Target, a STAS/SEC14 domain-containing protein from Acidobacteriota: MGSGSSPYELILESRGDYLYARVTAEKIDPRSATEYLQRIAAACSKENIGKVLIDRRIPMMMSDADNYLLILDMTRFLGHKKIAFVNPFDEINAKMDLSEVMSRNRNAPYRVFKTEEAAVRWLEDDDSIDHDLHSSDA

Starting design, a 94-residue minibinder: EEEELRELFRSYSPRALRALLLTGLKVVASEESTAEHRERAAIAIRALYKVGRQRGDISARFVSIARDFTRGWAGARTQEQARVVARRMLRRMQ

Predicted starting complex, target first:
Amino acid sequence: MGSGSSPYELILESRGDYLYARVTAEKIDPRSATEYLQRIAAACSKENIGKVLIDRRIPMMMSDADNYLLILDMTRFLGHKKIAFVNPFDEINAKMDLSEVMSRNRNAPYRVFKTEEAAVRWLEDDDSIDHDLHSSDA
Amino acid sequence: EEEELRELFRSYSPRALRALLLTGLKVVASEESTAEHRERAAIAIRALYKVGRQRGDISARFVSIARDFTRGWAGARTQEQARVVARRMLRRMQ
């Protein structure tokens, strides 16, 4: 029985074409990560929104294990939605072999960006190429 | 859950599938993982085995590791035994 405080703060904001979600914590465990994704998925269903920007304000490095569980949760809860993570700790993400490999796969369940501006551009730009089913050889 | 993962994995490159197998084994091996998360990783690894055995571009080594993990997981009676199985498979991927 530790403290009764919430392990994270989640702020949700409908921005028309996409849902903005900000997750803030000093650190987060995998169970809490699953929980906030479920809450985001519920909000997307309620608002009938297919695009999500997840502004992750958690300075702790996202390990390959965390990333793996995220992929499983994204597949189950967020299905075919277009999902951008914003992580201002970008050099931390560059150490994650799984995230790097998945970002080169067109069927990856999410993509990671250093800034919100880059994420929004991708979320909006992909509307014109959402019929692009061929994989890039690059 | 398993069927959804198999459908997703069928379109993944061999490199992506290998990364998923490696990372799934790390989740099972980690002391920080919950029993529930280990079970979910094990389900994902079973999906990787089933997809990998159907694809001609996936190495026999990948398939045997995923299969042997799945068998060892089924026989594990404790979290520590499950972690031992996963660590053994990680050494084989090296």

The site centres on a target helix bearing Ala65, Tyr68, Leu69, Leu72, Asp73, Thr75 and Arg76, with a neighbouring stretch from Leu98 to Asn107. The binder's first three helices cover these mixed hydrophobic and polar surfaces. Throughout, residues numbered 64 or higher belong to the target, and all others named belong to the binder. Every structure and outcome here comes from computation, so the effects are plausible predictions that no experiment has checked.

## Variant 1: T23S

Thr23, in the binder's second helix, lies against the target's Asp64, Tyr68 and Leu98. With serine there, the design is predicted to bind better and becomes the current lead.

Ser23 retains only Tyr68, and the binder shifts. Its first helix gains a salt bridge from Glu4 to Arg76 and contact between Leu8 and Gly79, while Leu20 and Arg40 give up some packing. Removing threonine's branching methyl group may allow this new seating.

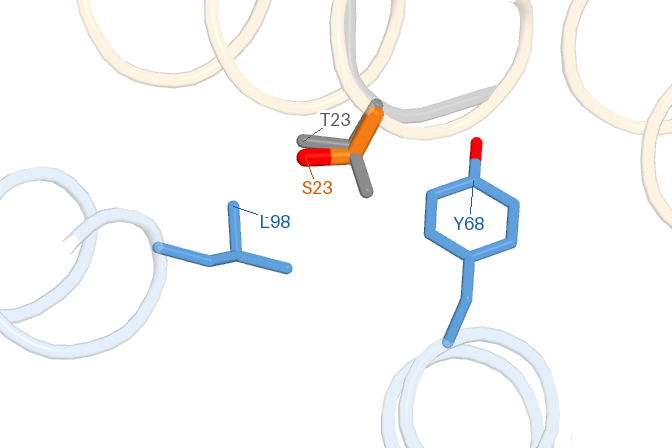
T23S near target Tyr68 and Leu98, with the old binder overlaid on the new pose, the old side chain gray, the new one orange and target residues blue. Dashes in these pictures mark polar contacts in a single prediction; the text follows the consensus of the predictions, so the two can differ.

## Variant 2: F9V + S11A + F62M

Phe9 grazes the target's Thr75, Ser11 makes a backbone hydrogen bond with Asn107, and Phe62 has no lasting target contact. This variant is less likely to bind, by the model, than the current lead.

Val9 falls short of the target, Ala11 merely rests on Asn107, and Met62 stays out of contact. Leu5 also leaves Arg76. A looser first helix could explain the decline, though no substitution can be singled out.

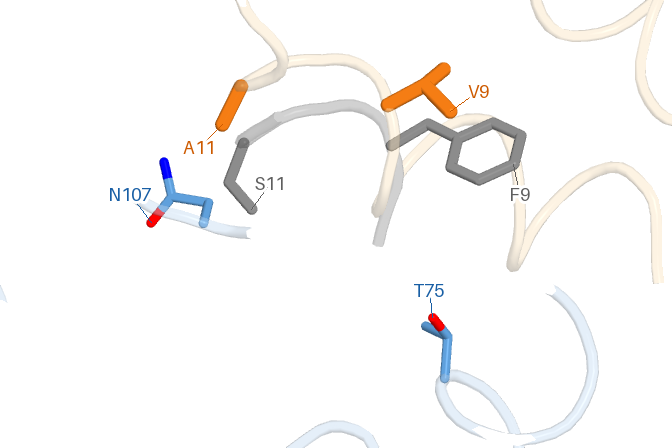
S11A and F9V with target Thr75 and Asn107.

## Variant 3: R18L

Arg18, in the second helix, makes no persistent contact with the target. Leucine leaves predicted binding about the same, and the lead stands.

Leu18 is equally uninvolved, which probably explains the tolerance. A new hydrogen bond from Tyr12 to Thr75 brings no evident advantage.

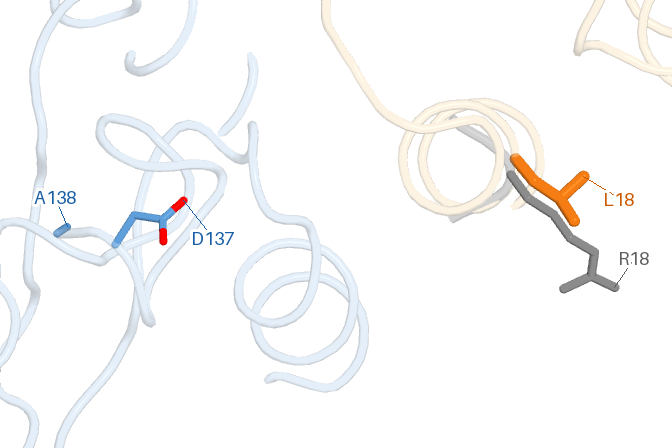
R18L with target Asp137 and Ala138.

## Variant 4: A16S + L20M + S33W

Ala16 sits against the target's Met102 and Asn105, Leu20 has a backbone hydrogen bond with Tyr68, and Ser33, in a loop, skims Ala65. The combination is predicted to bind far worse.

Ser16 hydrogen-bonds to Asn105, Met20 meets Tyr68, Ile71 and Leu98, and Trp33 spreads over Ala65, Asp66 and Leu69. However, the binder moves, and its first helix loses contacts with Arg76 and Gly79. The added bulk may buy local packing at the expense of the overall fit.

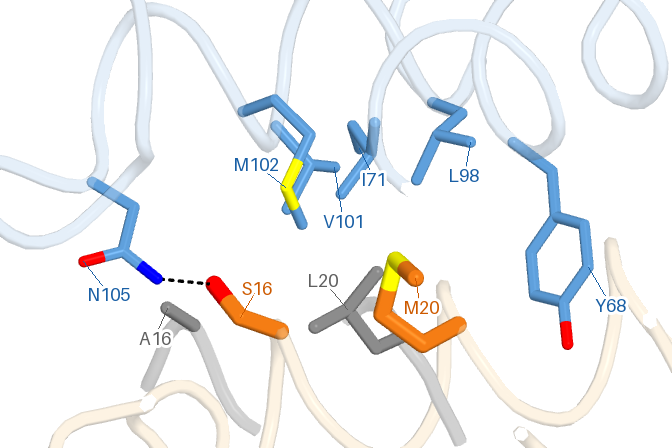
L20M and A16S with target Tyr68, Ile71, Leu98, Val101, Met102 and Asn105.

## Variant 5: E4Q + R15H + R40F

Glu4 pairs with the target's Arg76, and Arg15 touches Val101 and Ser135. Arg40, in the third helix, lies on Leu69 and forms a salt bridge with Asp73, despite the like charge of Arg76 nearby. By the model, this variant is far less likely to bind.

No reliable pose emerges, so new contacts cannot be assigned. Neither glutamine nor phenylalanine can form a salt bridge, a plausible cause of the drop.

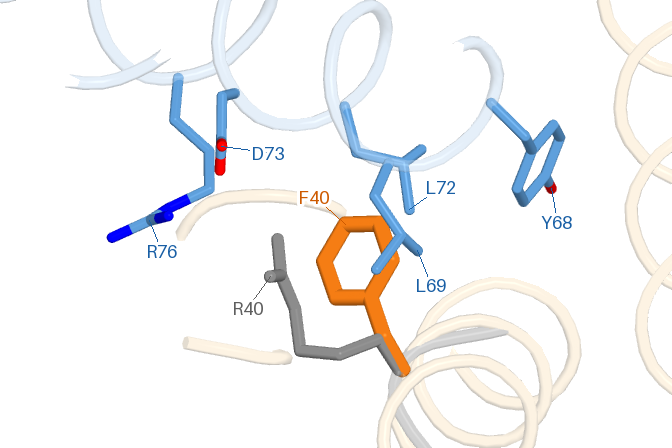
R40F overlaid on the earlier design's pose, with target Tyr68, Leu69, Leu72, Asp73 and Arg76.

## Variant 6: A19L + G24A + R40H

Ala19 contacts the target's Val101, Gly24 brushes Tyr68, and Arg40 pairs with Asp73. Predicted binding is far worse than for the current lead.

Again the binder cannot be placed with confidence. Histidine is shorter than arginine and mostly uncharged. Loss of Arg40 is common to this variant and the previous one, which implicates its salt bridge, although the accompanying substitutions may contribute.

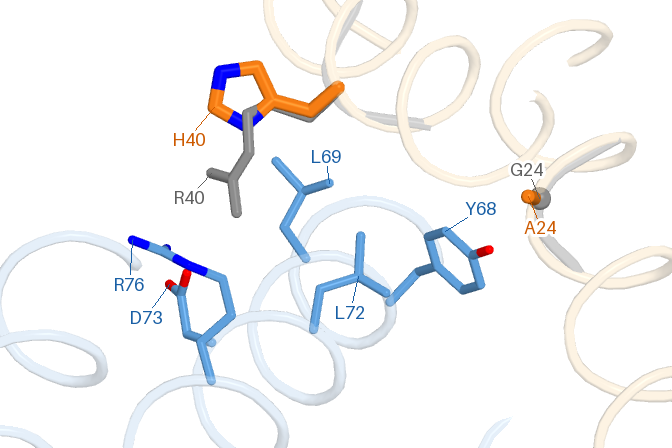
R40H and G24A overlaid on the earlier design's pose, with target Tyr68, Leu69, Leu72, Asp73 and Arg76.

## Variant 7: L8P

Leu8, in the first helix, reaches the target's Thr75, Gly79 and His80. The proline variant is more likely to bind, by the model, and takes over as the current lead.

Pro8 keeps Thr75 and Gly79. Phe9 and Tyr12 now settle onto Thr75, with Tyr12 adding a hydrogen bond. Proline usually disrupts helices, but here its compact ring may let its neighbours approach the target.

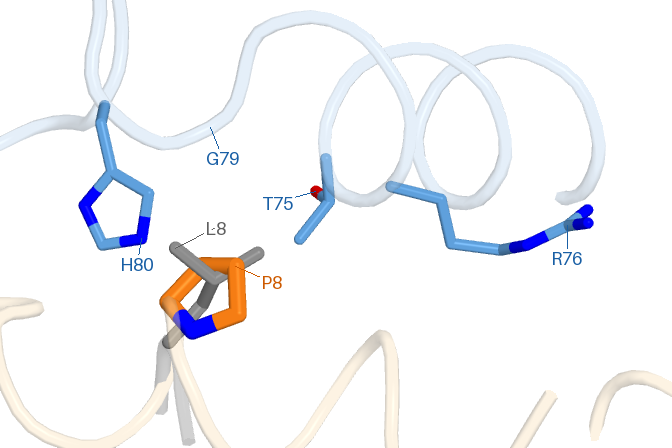
L8P with target Thr75, Arg76, Gly79 and His80.

## Variant 8: R15L

Arg15, early in the second helix, leans on the target's Val101. The model finds the leucine variant about as likely to bind, so it is not carried forward.

Leu15 only grazes Asn105 and Ser136. Neither the positive charge nor the Val101 contact seems important in this design.

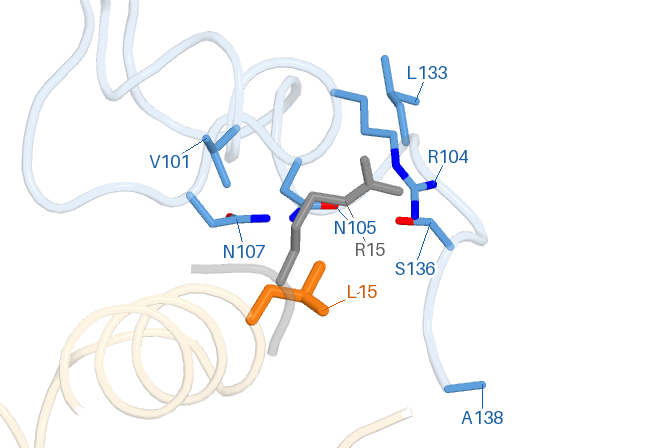
R15L with target Val101, Arg104, Asn105, Asn107, Leu133, Ser136 and Ala138.

## Variant 9: E4Q

Glu4 lies along the target's Arg76 and pairs with its charge. With glutamine, predicted binding is essentially unchanged, and Glu4 stays.

Gln4 preserves the packing and hydrogen-bonds to Arg76, so a neutral partner appears sufficient. This suggests that the other substitutions drove the decline in variant 5, although the lead has since changed.

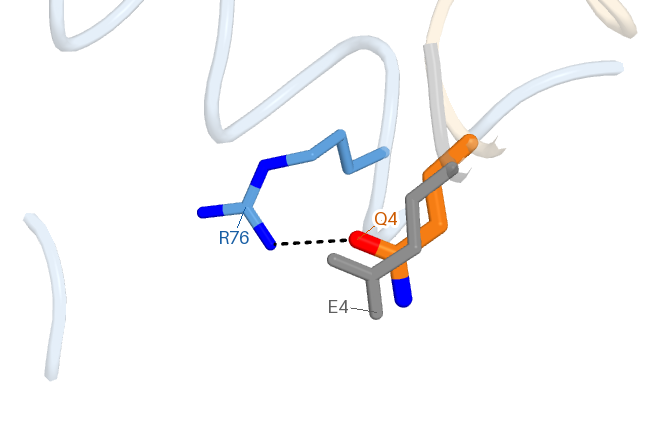
E4Q with target Arg76.

## Variant 10: L5V + F9Y + S13R

Leu5 covers the target's Leu72, Thr75 and Arg76, and Phe9 rests on Thr75. Ser13, in the following loop, hydrogen-bonds to Asn105 and touches Asn107. Together the substitutions are predicted to make binding far worse.

Val5 and Tyr9 hardly reach the target helix, and Arg13 turns to His134. The Glu4 salt bridge and Tyr12 hydrogen bond disappear too. The first helix seems to lose its footing, though the individual effects are unresolved.

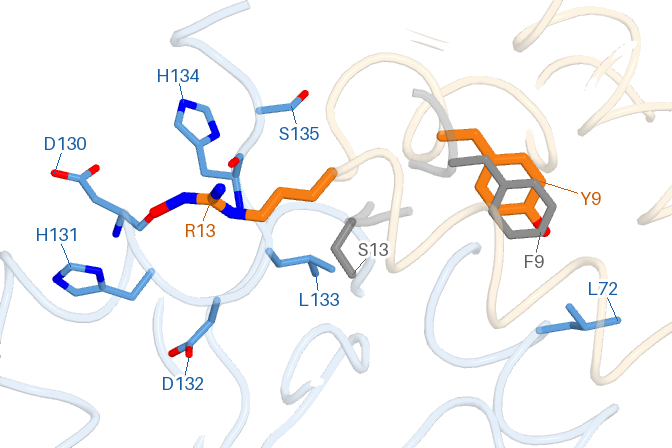
S13R and F9Y with target Leu72 and the stretch from Asp130 to Ser135.

## Variant 11: E1K + A16Y + A19F

Glu1 touches the target's Arg76, while Ala16 and Ala19 face Met102 and Val101, respectively. This variant is predicted to bind better and becomes the current lead.

Tyr16 lies across Arg106, Ala108, Pro109 and Tyr110, with a hydrogen bond between its backbone and that of Arg106. Phe19 meets Ile71, Asp97 and Arg106, while Lys1 scarcely touches Arg76. The rings offer much more surface than alanine and may outweigh hydrogen bonds lost at Tyr12 and Ser13, but no substitution is tested alone.

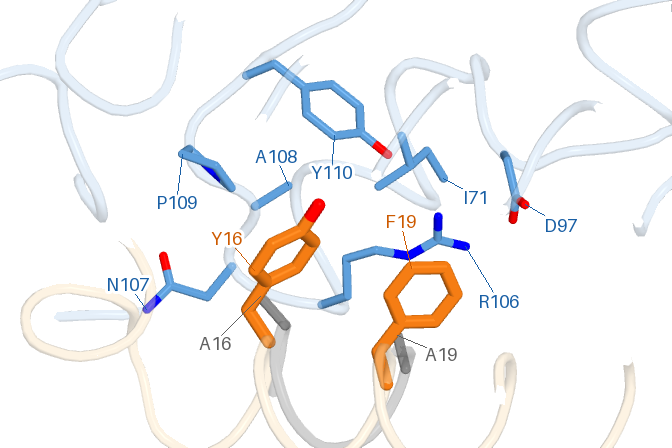
A16Y and A19F with target Ile71, Asp97 and the stretch from Arg106 to Tyr110.

## Variant 12: E7G

Glu7, in the first helix, has no regular partner on the target. Glycine makes no appreciable difference to predicted binding and is not adopted.

Gly7 just brushes His80, so the position probably contributes little to the interface.

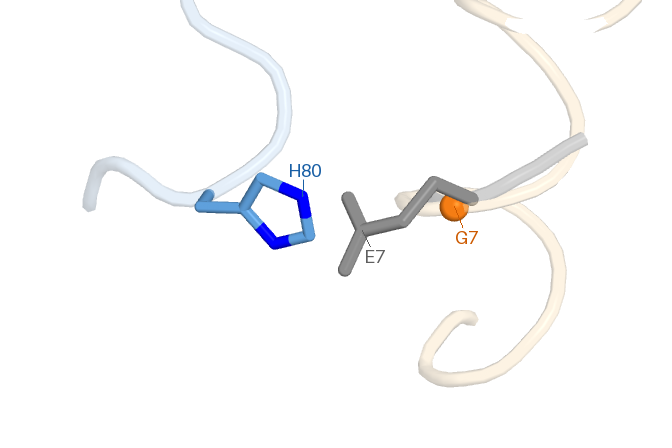
E7G with target His80.

## Variant 13: L5F

Leu5 nestles among the target's Leu72, Thr75 and Arg76. Phenylalanine is predicted to bind about equally well, and the lead keeps leucine.

Phe5 touches the same residues. The patch apparently accommodates a larger hydrophobic group without rewarding it.

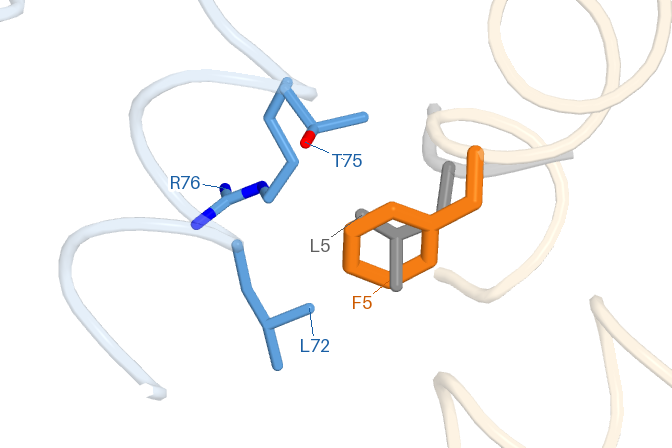
L5F with target Leu72, Thr75 and Arg76.

## Variant 14: S23G

Ser23 sits against the target's Tyr68. By the model, the glycine variant is no more or less likely to bind, leaving the lead in place.

Gly23 nearly loses this contact, but neighbouring Gly24 gains a backbone hydrogen bond with Tyr68, which may compensate.

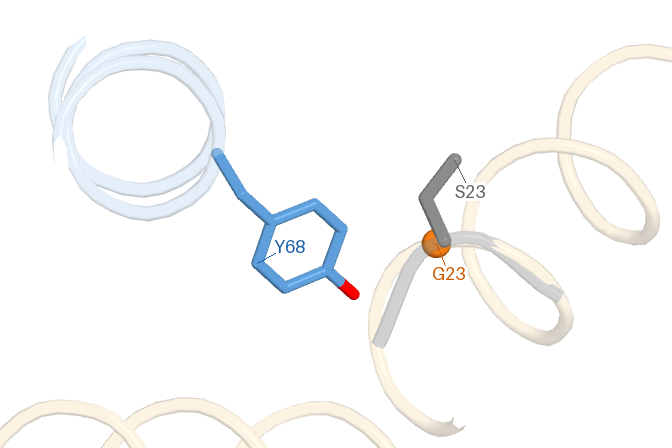
S23G with target Tyr68.

## Variant 15: L5I + Y16F + L20Y

Leu5 contacts the target's Leu72, Thr75 and Arg76, Tyr16 spans Arg106 and Ala108 to Tyr110, and Leu20 has its backbone hydrogen bond with Tyr68. The result is predicted to bind worse.

Ile5 loses Thr75, and Phe16 touches only Met102 and Pro109. Tyr20 adds hydrogen bonds to the target helix's backbone and packs against Ile71, which Phe19 leaves. Crowding by Tyr20 may displace the neighbouring rings, so the missing hydroxyl at position 16 need not be the cause.

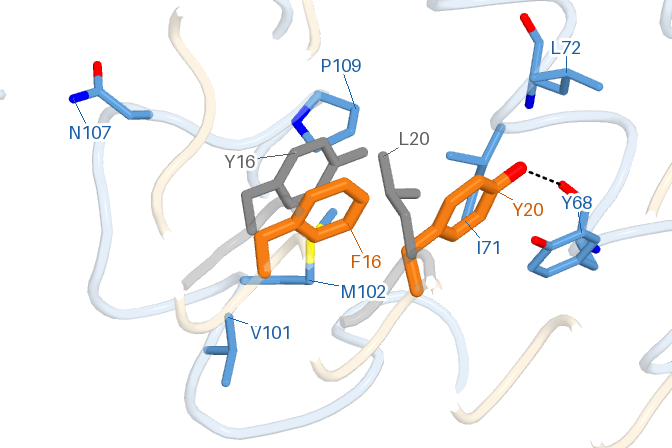
Y16F and L20Y with target Tyr68, Ile71, Leu72, Val101, Met102, Asn107 and Pro109.

## Variant 16: E4D + Y12W + H37I

Glu4 pairs with the target's Arg76, and Tyr12 lies on Thr75 and Pro109. His37, in the third helix, touches Ala65 and Leu69 and hydrogen-bonds to Asp66. The model rates this variant far less likely to bind.

The shorter Asp4 loses the salt bridge, and nonpolar Ile37 keeps only Leu69. Trp12 gains a hydrogen bond to the Asn107 backbone, but the binder shifts and Tyr16 leaves Ala108 and Tyr110. Lost polar contacts and a bulkier loop could both contribute.

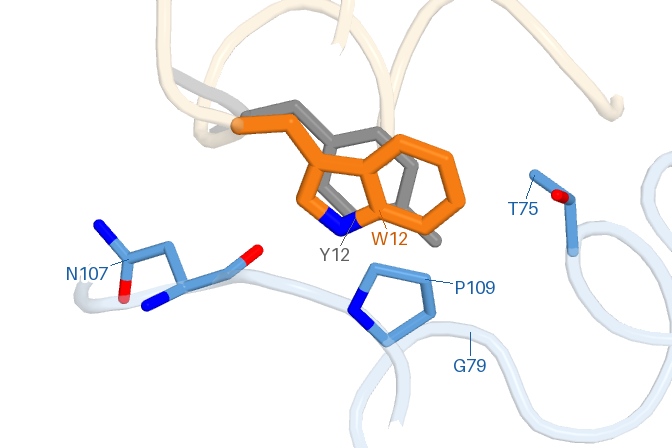
Y12W with target Thr75, Gly79, Asn107 and Pro109.

## Variant 17: S23N

Ser23 rests on the target's Tyr68. Asparagine leaves predicted binding much as it is, and serine is retained.

Asn23 makes the same contact. With glycine also tolerated, threonine's earlier disadvantage may reflect its branching next to the backbone more than its size.

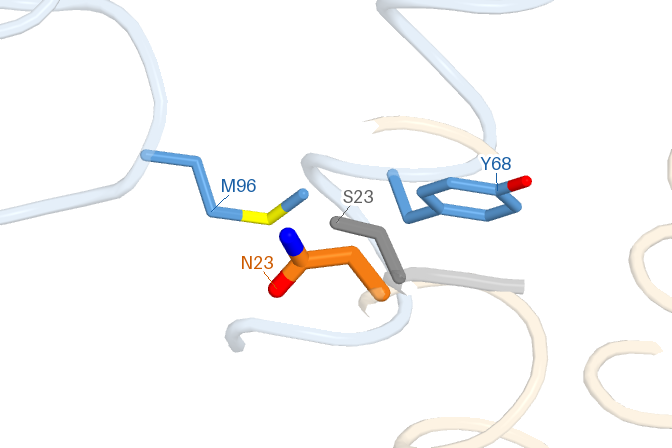
S23N with target Tyr68 and Met96.

## The final design

Variant 11 is the best overall. It carries E1K + L8P + A16Y + A19F + T23S, has a confidently modelled interface, and is predicted to bind far better than the starting design.

Final sequence: KEEELREPFRSYSPRYLRFLLLSGLKVVASEESTAEHRERAAIAIRALYKVGRQRGDISARFVSIARDFTRGWAGARTQEQARVVARRMLRRMQ

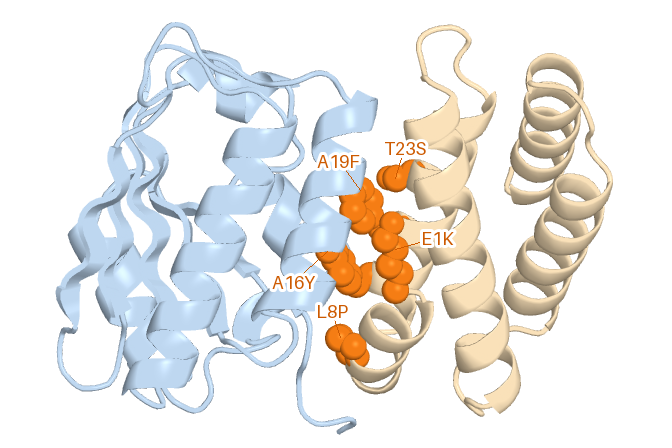
The whole final complex, with the target pale blue, the binder pale orange and side chains that differ from the start as orange spheres.

## What this target wants from a binder

Along the target helix, the predictions favor leucine or phenylalanine at binder position 5 and a compact proline at 8, with Phe9 and Tyr12 against Thr75. Position 4 suits glutamate or glutamine, long and polar enough to engage Arg76. Arg40 and His37 appear worth keeping as partners for Asp73 and Asp66. Beside Tyr68, position 23 accepts serine, glycine or asparagine, and serine is preferred to threonine.

The predictions also favor aromatic residues at 16 and 19, introduced together, covering the target's Arg106 to Tyr110 stretch and Ile71. Positions 7, 15 and 18 tolerate the single substitutions tried.

The changes to avoid are known mainly from combinations, so each remains a suspect only: replacing Arg40 or His37, putting valine or isoleucine at 5, changing Phe9, and adding bulk at 12, 13, 20 or 33. In the model, extra local contacts bring no benefit when they come with the loss of the first helix's hold or of the packing around Tyr16.